# Tuning a minibinder against an anti-sigma factor antagonist

The binder covered a largely helical, hydrophobic face of an anti-sigma factor antagonist from Acetobacteraceae, with charged side chains around the rim. It was a 64-residue minibinder that lay across this face with an N-terminal loop and two helices.

Target sequence: MDIKVNIRPEGTEVSLSGKLTFAAHAAFRTVVTEHVDRPGGQAVTLDLGGIEYIDSAGLGMLLLAREAAQKHGRAVILRGARAQVARILSVSKFDLLFGIRP

Starting binder: NNFFSEAFTDEEKERLKKVVKRLKERLEEDLAKAKEEDDEELEEAYEFILDQFDDMQEFLNEDN

The predicted pose of the binder on its target:
Amino acid sequence: MDIKVNIRPEGTEVSLSGKLTFAAHAAFRTVVTEHVDRPGGQAVTLDLGGIEYIDSAGLGMLLLAREAAQKHGRAVILRGARAQVARILSVSKFDLLFGIRP
Amino acid sequence: NNFFSEAFTDEEKERLKKVVKRLKERLEEDLAKAKEEDDEELEEAYEFILDQFDDMQEFLNEDN
């Protein structure tokens, strides 16, 4: 899984590509620790447009990011999910915890 | 190795257990509505997601 971080005045953007599964957990946790689990006051956007596949481990990683952001009052926005990922998010009730954007 | 034991601290696991419990409660309510309305496709979608959350809870409850 590849990760790109873009820090902006309006918030942090994290672009993810590949598969959001267990194999990605170390890289994803590093991003959460460095860019999400910190004060900043701005929303964190996770761009899922490059994610081909997500499973239960991947859903857990998204929840981890949300819990880390919540500690600092930061919202997490999930953007650009496609195909299988979009379908899973649409039925997961993640809209109760995340902002969901096309 | 349990994925969630390696990926999460004990504090993080406890927070995730609460969140997943809350999501499952809402999903079970909506599954009941889908069954009431005979929406079989939506029933299957909610059951699939509940299975994913059951897997997650199983891993969150395992200790190493």

All structures and outcomes here were computed, and none was measured in an experiment. Each variant was built on the best design so far and compared with it.

## The first helix and the loop leading into it

In silico, L16I improved affinity over the starting design. The leucine had rested on target L63, while isoleucine reached both L63 and L64, and binder V19 picked up target L97. The branched side chain probably fitted this leucine-rich patch more closely. L16I was carried forward.

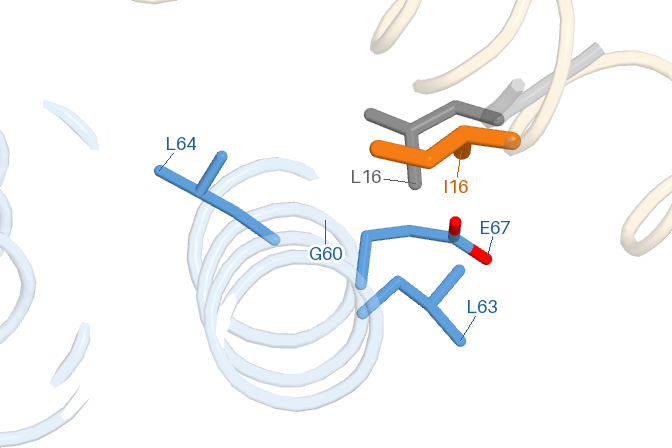
L16I beside target G60, L63, L64 and E67, with the old side chain gray, the new one orange and target residues blue. Each close-up shows one of several predicted models, with close polar atoms joined by dashes; the discussion ignores those that don't recur across predictions.

With E11R, predicted affinity was essentially unaltered. Neither glutamate nor arginine held a steady contact with the target, which likely explains why even a charge reversal mattered so little. It was not kept.

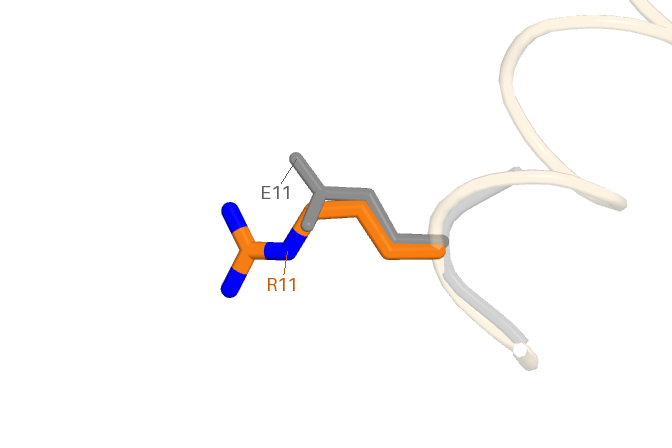
E11R, with no target residue near enough to draw.

F4A with R15L came up as a predicted loss of affinity. F4 had only grazed target F22, and alanine made no lasting contact. R15 had lain against target E67, whereas leucine only brushed it and L64. Binder F8 gained target F22 and H25, but I16 lost target L63. Either substitution could have been responsible, and both were dropped.

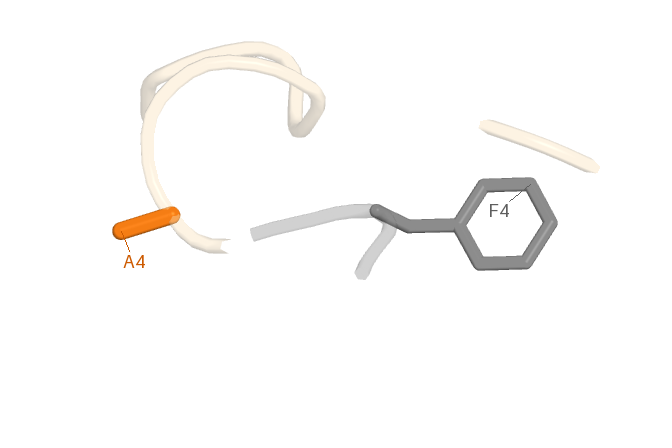
F4A, with the old binder overlaid on the new pose and no target residue close enough to show.

Given R15Y and M56T, the model expected weaker binding. It could not place this binder reliably, so there were no new contacts to read. The pair removed an arginine next to acidic target E67 and put a short, polar threonine where methionine had covered target L59, G60 and L63. Both were plausible costs, and neither substitution was kept.

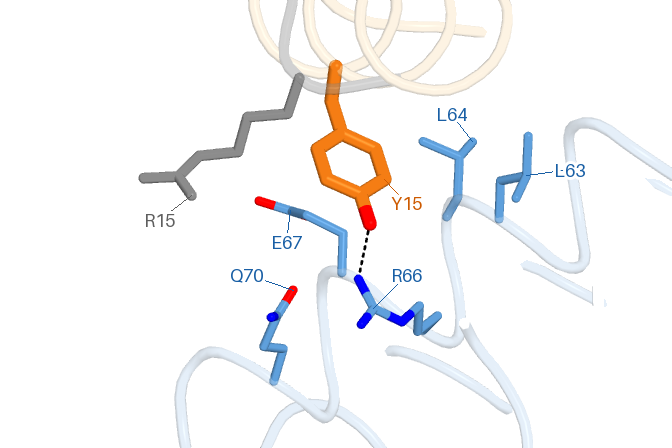
R15Y near target L63, L64, R66, E67 and Q70.

With F3I and F8Y, the complex was predicted to form about as readily as before. F3 had touched target F22, and isoleucine spread over F22, H25, A57, G60, M61 and L64. Position 8 kept target L64 but traded G60 for R29. Meanwhile, binder A7 lost its backbone hydrogen bond to target R29, and binder E12 switched its salt bridge from R29 to target K71. Gains and losses may have cancelled, and the pair was left behind.

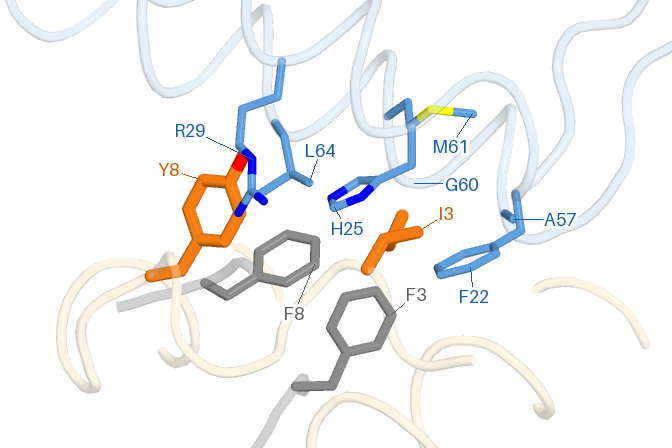
F3I and F8Y, with the old binder overlaid on the new pose, among target F22, H25, R29, A57, G60, M61 and L64.

The variant with A7F and F8Y outperformed the best design so far in the predictions. F7 kept alanine's contact with target H25 and its backbone hydrogen bond to R29, while offering the histidine a larger, aromatic surface. Y8 stayed on target L64 and now hydrogen-bonded to the backbone of G60, where phenylalanine had only packed. Glycine leaves its backbone accessible, which may suit a tyrosine hydroxyl. Neither substitution was tested alone, and both were carried forward.

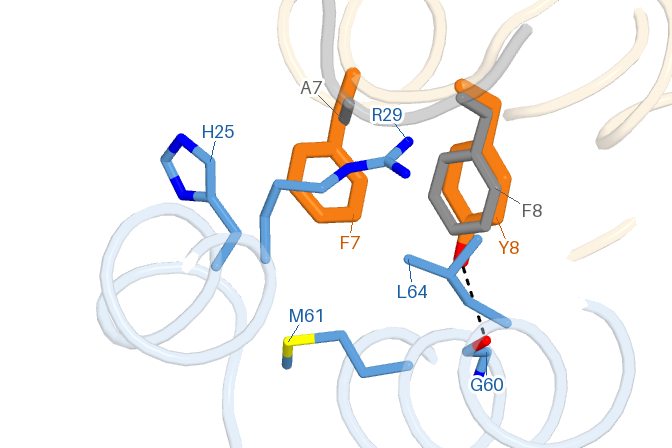
A7F and F8Y beside target H25, R29, G60, M61 and L64.

## The aromatic side chains of the loop and second helix

Computed affinity declined with F4Q and F53M. Glutamine kept F4's contact with target F22 but lost A57. F53 had sat against target F94, while methionine only skimmed F94 and L59. Each change removed a flat hydrophobic ring, so either might explain the decline. Both were discarded.

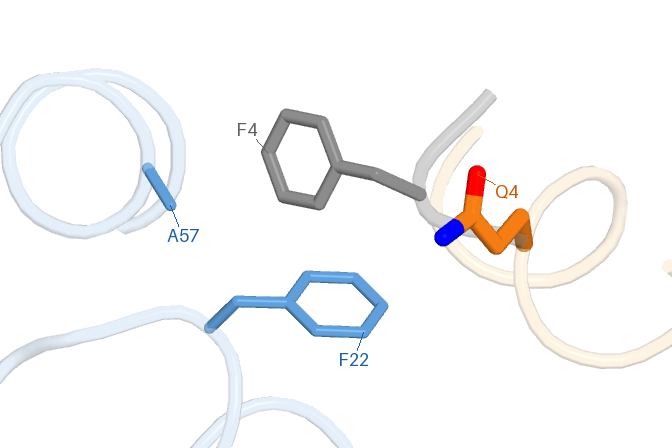
F4Q next to target F22 and A57.

For F7E, predicted affinity was badly compromised. Glutamate kept the backbone hydrogen bond to target R29 and added a salt bridge to it, but gave up the packing on H25. Binder E12 lost its own bridge to R29, and Y8 lost its hydrogen bond to target G60. The new charge apparently just took over an existing partner, at the price of hydrophobic contact. F7 stayed.

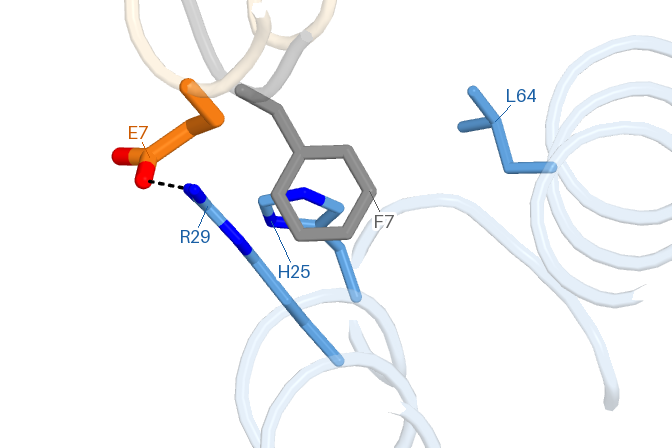
F7E with target H25, R29 and L64.

L42F with F48Y registered as a predicted drop in affinity. L42 had been just within reach of target V91, and phenylalanine found no stable contact. Y48 lay on target I88 as F48 had. A hydroxyl beside an aliphatic residue may have been unwelcome, but the contacts did not really explain the result. Neither was retained.

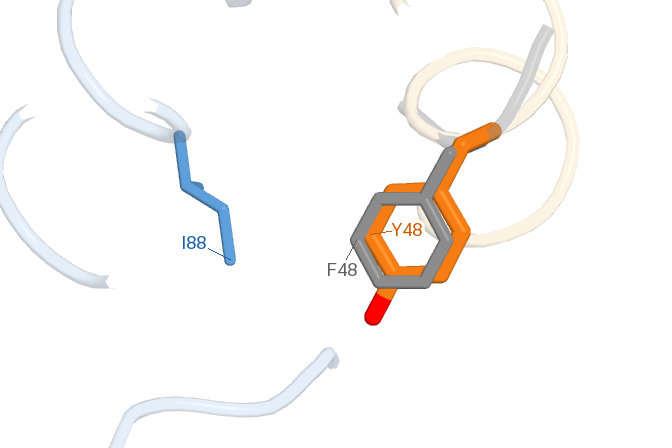
F48Y against target I88.

Given Q52M, the model expected tighter binding. Glutamine had leaned on target S56 and hydrogen-bonded to its backbone. Methionine gave up that bond but touched D55, S56, L59 and I88, while binder F7 gained target A26 and Y8 gained H25. A flexible, nonpolar chain reaching the leucine and isoleucine was apparently worth more than the hydrogen bond. Q52M was carried forward.

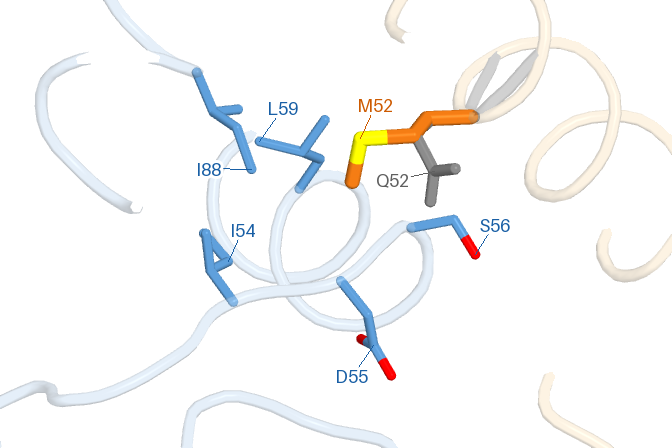
Q52M among target I54, D55, S56, L59 and I88.

With N1S and F4L, the complex was predicted to form more readily. Position 1 had no steady target contact as either residue. Position 4 kept target F22 and exchanged A57 for H25, so leucine may have fitted better between the two target rings. That made F4L the likelier contributor, though it was never isolated. Both were kept.

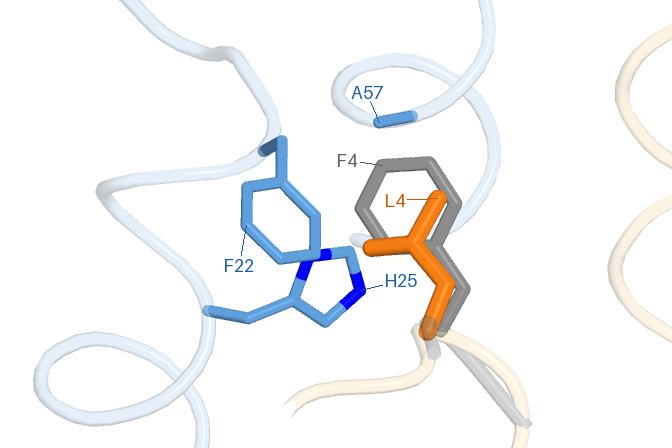
F4L near target F22, H25 and A57.

The F53H variant fell far short of the best design so far in the predictions. Phenylalanine had packed against target F94, but histidine made only glancing contact with F94 and S92. Several loop contacts also went, including Y8's hydrogen bond to target G60. A smaller, polar ring was probably a poor match for this greasy spot, and it was rejected.

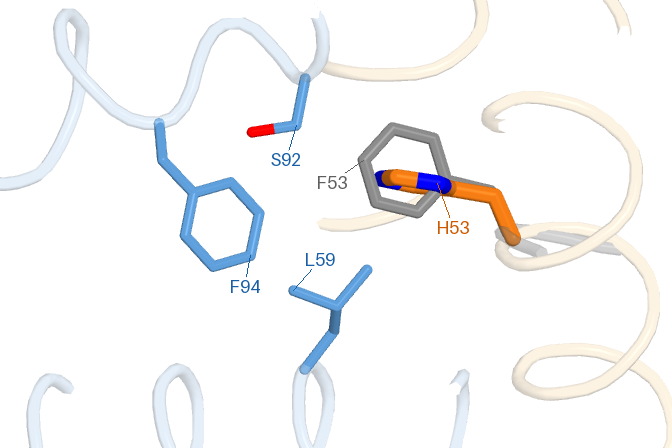
F53H beside target L59, S92 and F94.

In silico, F53W lowered affinity sharply. Tryptophan kept target F94 and added L59 and L63, but binder M52 lost target I88 and binder M56 lost target L59. The larger ring seemed to crowd its neighbours off the surface. Taken with the histidine result, this suggested a site selective for both size and hydrophobicity. F53 stayed.

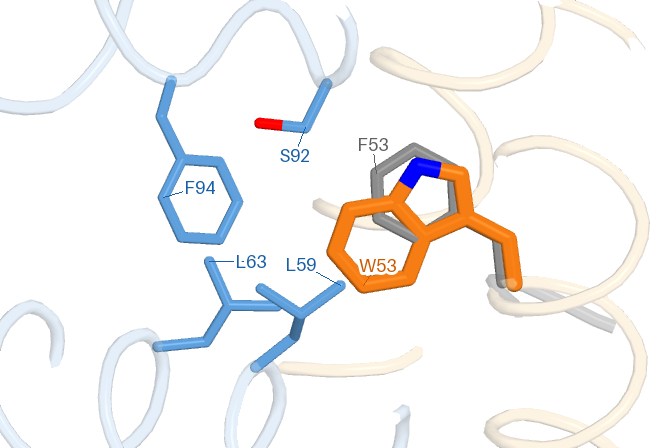
F53W among target L59, L63, S92 and F94.

For Y8V with T9Q, predicted affinity was severely reduced. Y8 had packed on target H25 and L64, with hydrogen bonds to H25 and the G60 backbone. Valine lost all of these and only brushed target R29, as position 9 did both before and after. Binder L4 also came away from target F22 and H25. Losing the tyrosine was the more obvious explanation, but T9Q could not be excluded. Both were dropped.

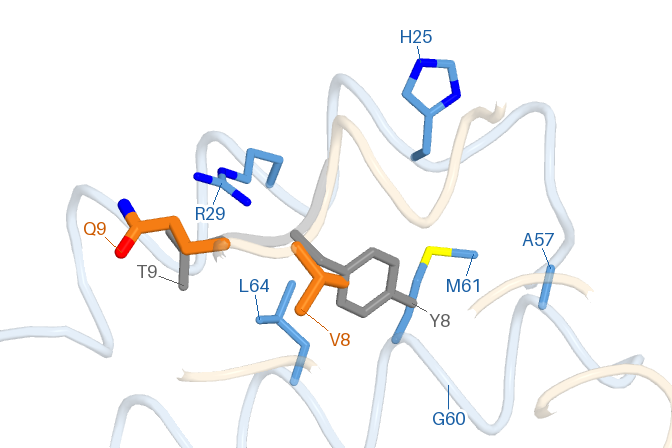
Y8V and T9Q with target H25, R29, A57, G60, M61 and L64.

## The patch from target I88 to L97

L27V came out as roughly neutral for predicted affinity. Valine still touched target K93, as leucine had, although binder A45 lost target V91 and I49 lost I88. A shorter hydrophobic side chain seemed enough beside the lysine. L27 was retained.

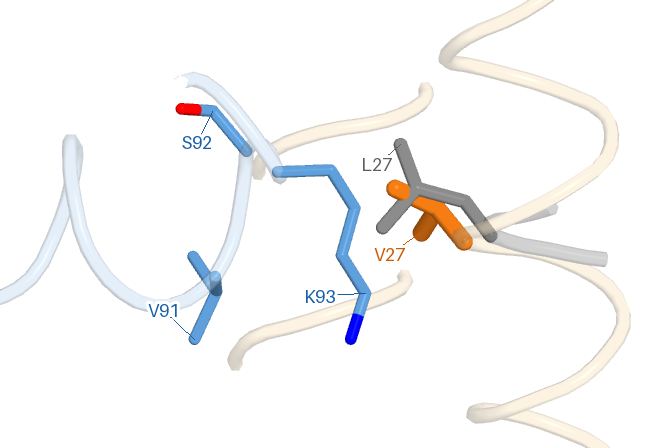
L27V near target V91, S92 and K93.

Given I49V, the model expected much the same binding. Valine kept target V91 and S92 but no longer reached I88, and binder L27 gained target S92. With binder F48 and M52 also covering I88, the missing methyl group was probably dispensable. The substitution was not adopted.

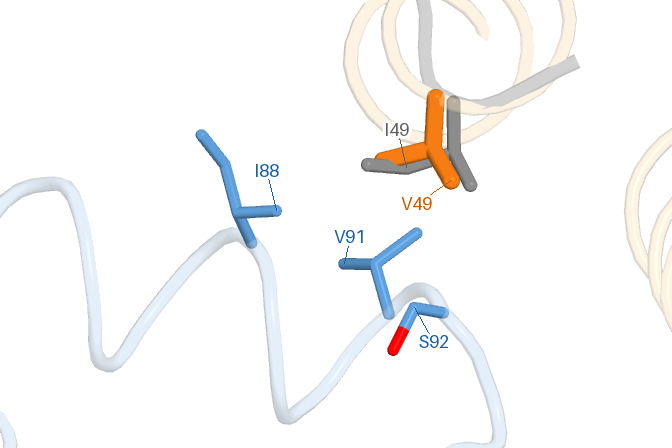
I49V beside target I88, V91 and S92.

With V19T and I49V together, the complex was predicted to form about as readily as that of the best design so far. Threonine, close to valine in shape, kept the contact with target L97. Here V49 held the same partners as isoleucine, target I88, V91 and S92, so the earlier loss of I88 was not a consistent effect. Neither was carried forward.

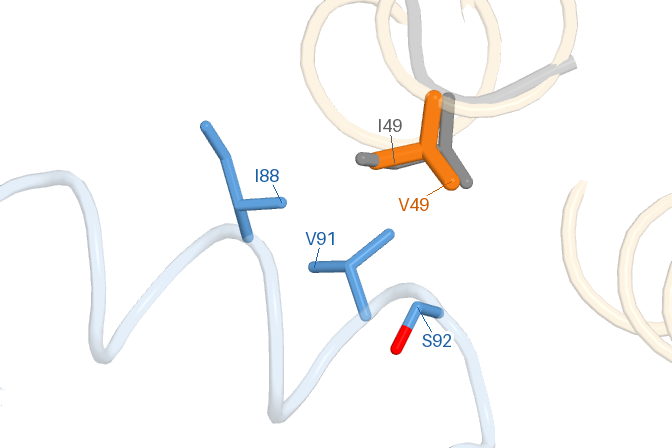
I49V, in the variant that also carried V19T, against target I88, V91 and S92.

V19T alone performed like the best design so far in the predictions. Threonine again replaced valine on target L97, suggesting room for a hydroxyl there. Binder Y8 lost its hydrogen bond to target G60 with no clear penalty, so that bond alone was probably not decisive. V19 stayed.

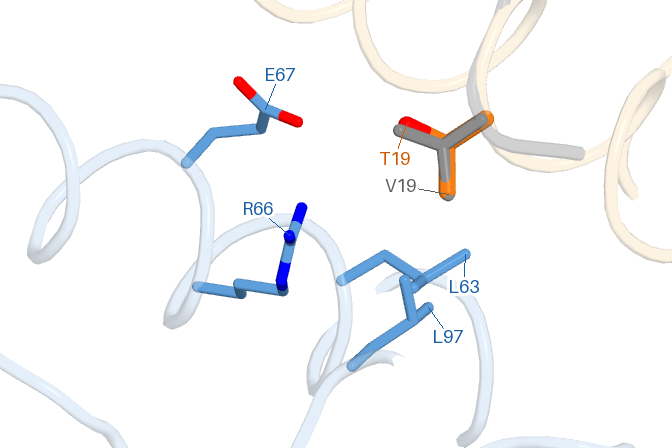
V19T with target L63, R66, E67 and L97.

Computed affinity fell steeply with T9Q and Y46K, and the model found no dependable placement for the binder. T9 had only grazed target R29, while Y46 had covered target V91. Lysine would put a positive charge by that hydrophobic residue and near target K93, a plausible cost. However, T9Q appeared in both this variant and the Y8V one and was never tested alone, so it remained a suspect. Both substitutions were discarded.

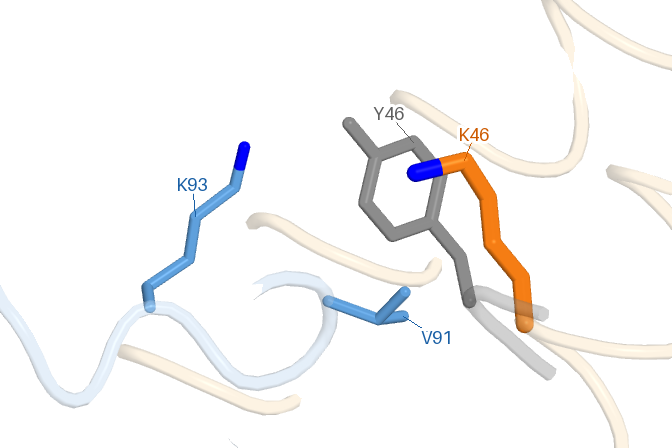
Y46K near target V91 and K93.

## The interface as a whole

The best design overall carried N1S, F4L, A7F, F8Y, L16I and Q52M. It was predicted to bind far better than the starting design, with a confidently modelled interface.

Final binder: SNFLSEFYTDEEKERIKKVVKRLKERLEEDLAKAKEEDDEELEEAYEFILDMFDDMQEFLNEDN

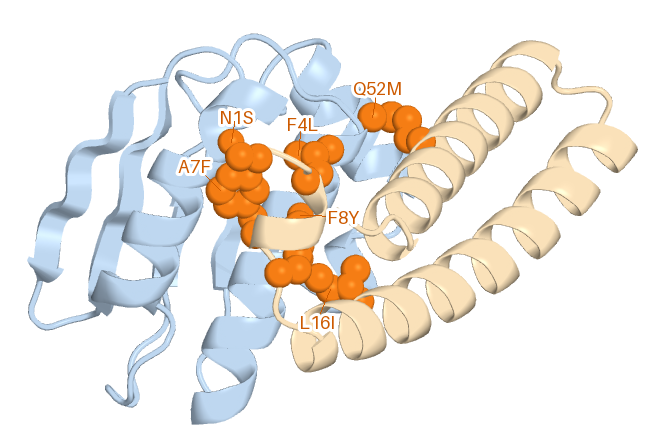
The final complex, with the target pale blue, the binder pale orange and side chains that differ from the start as orange spheres.

In the binder's loop, the predictions favored L4 against target F22 and H25, F7 on target H25 and A26, and Y8 spanning target H25, G60 and L64. In the helices, they favored well-fitted hydrophobic side chains: I16 on target L63 and L64, M52 reaching target L59 and I88, and phenylalanine at 53 against target F94. Binder Y46 on target V91 and M56 on target L59, G60 and L63 looked worth preserving, though each was changed only as part of a pair.

At the rim, the favored design kept binder E12 paired with target R29, D30 with target K93 and R15 beside target E67. Binder positions 11, 19, 27 and 49 tolerated the substitutions tried, without a predicted gain. The predictions argued most clearly against an acid at position 7 and a polar or oversized ring at 53, and more tentatively against a small residue at 8 or a positive charge at 46.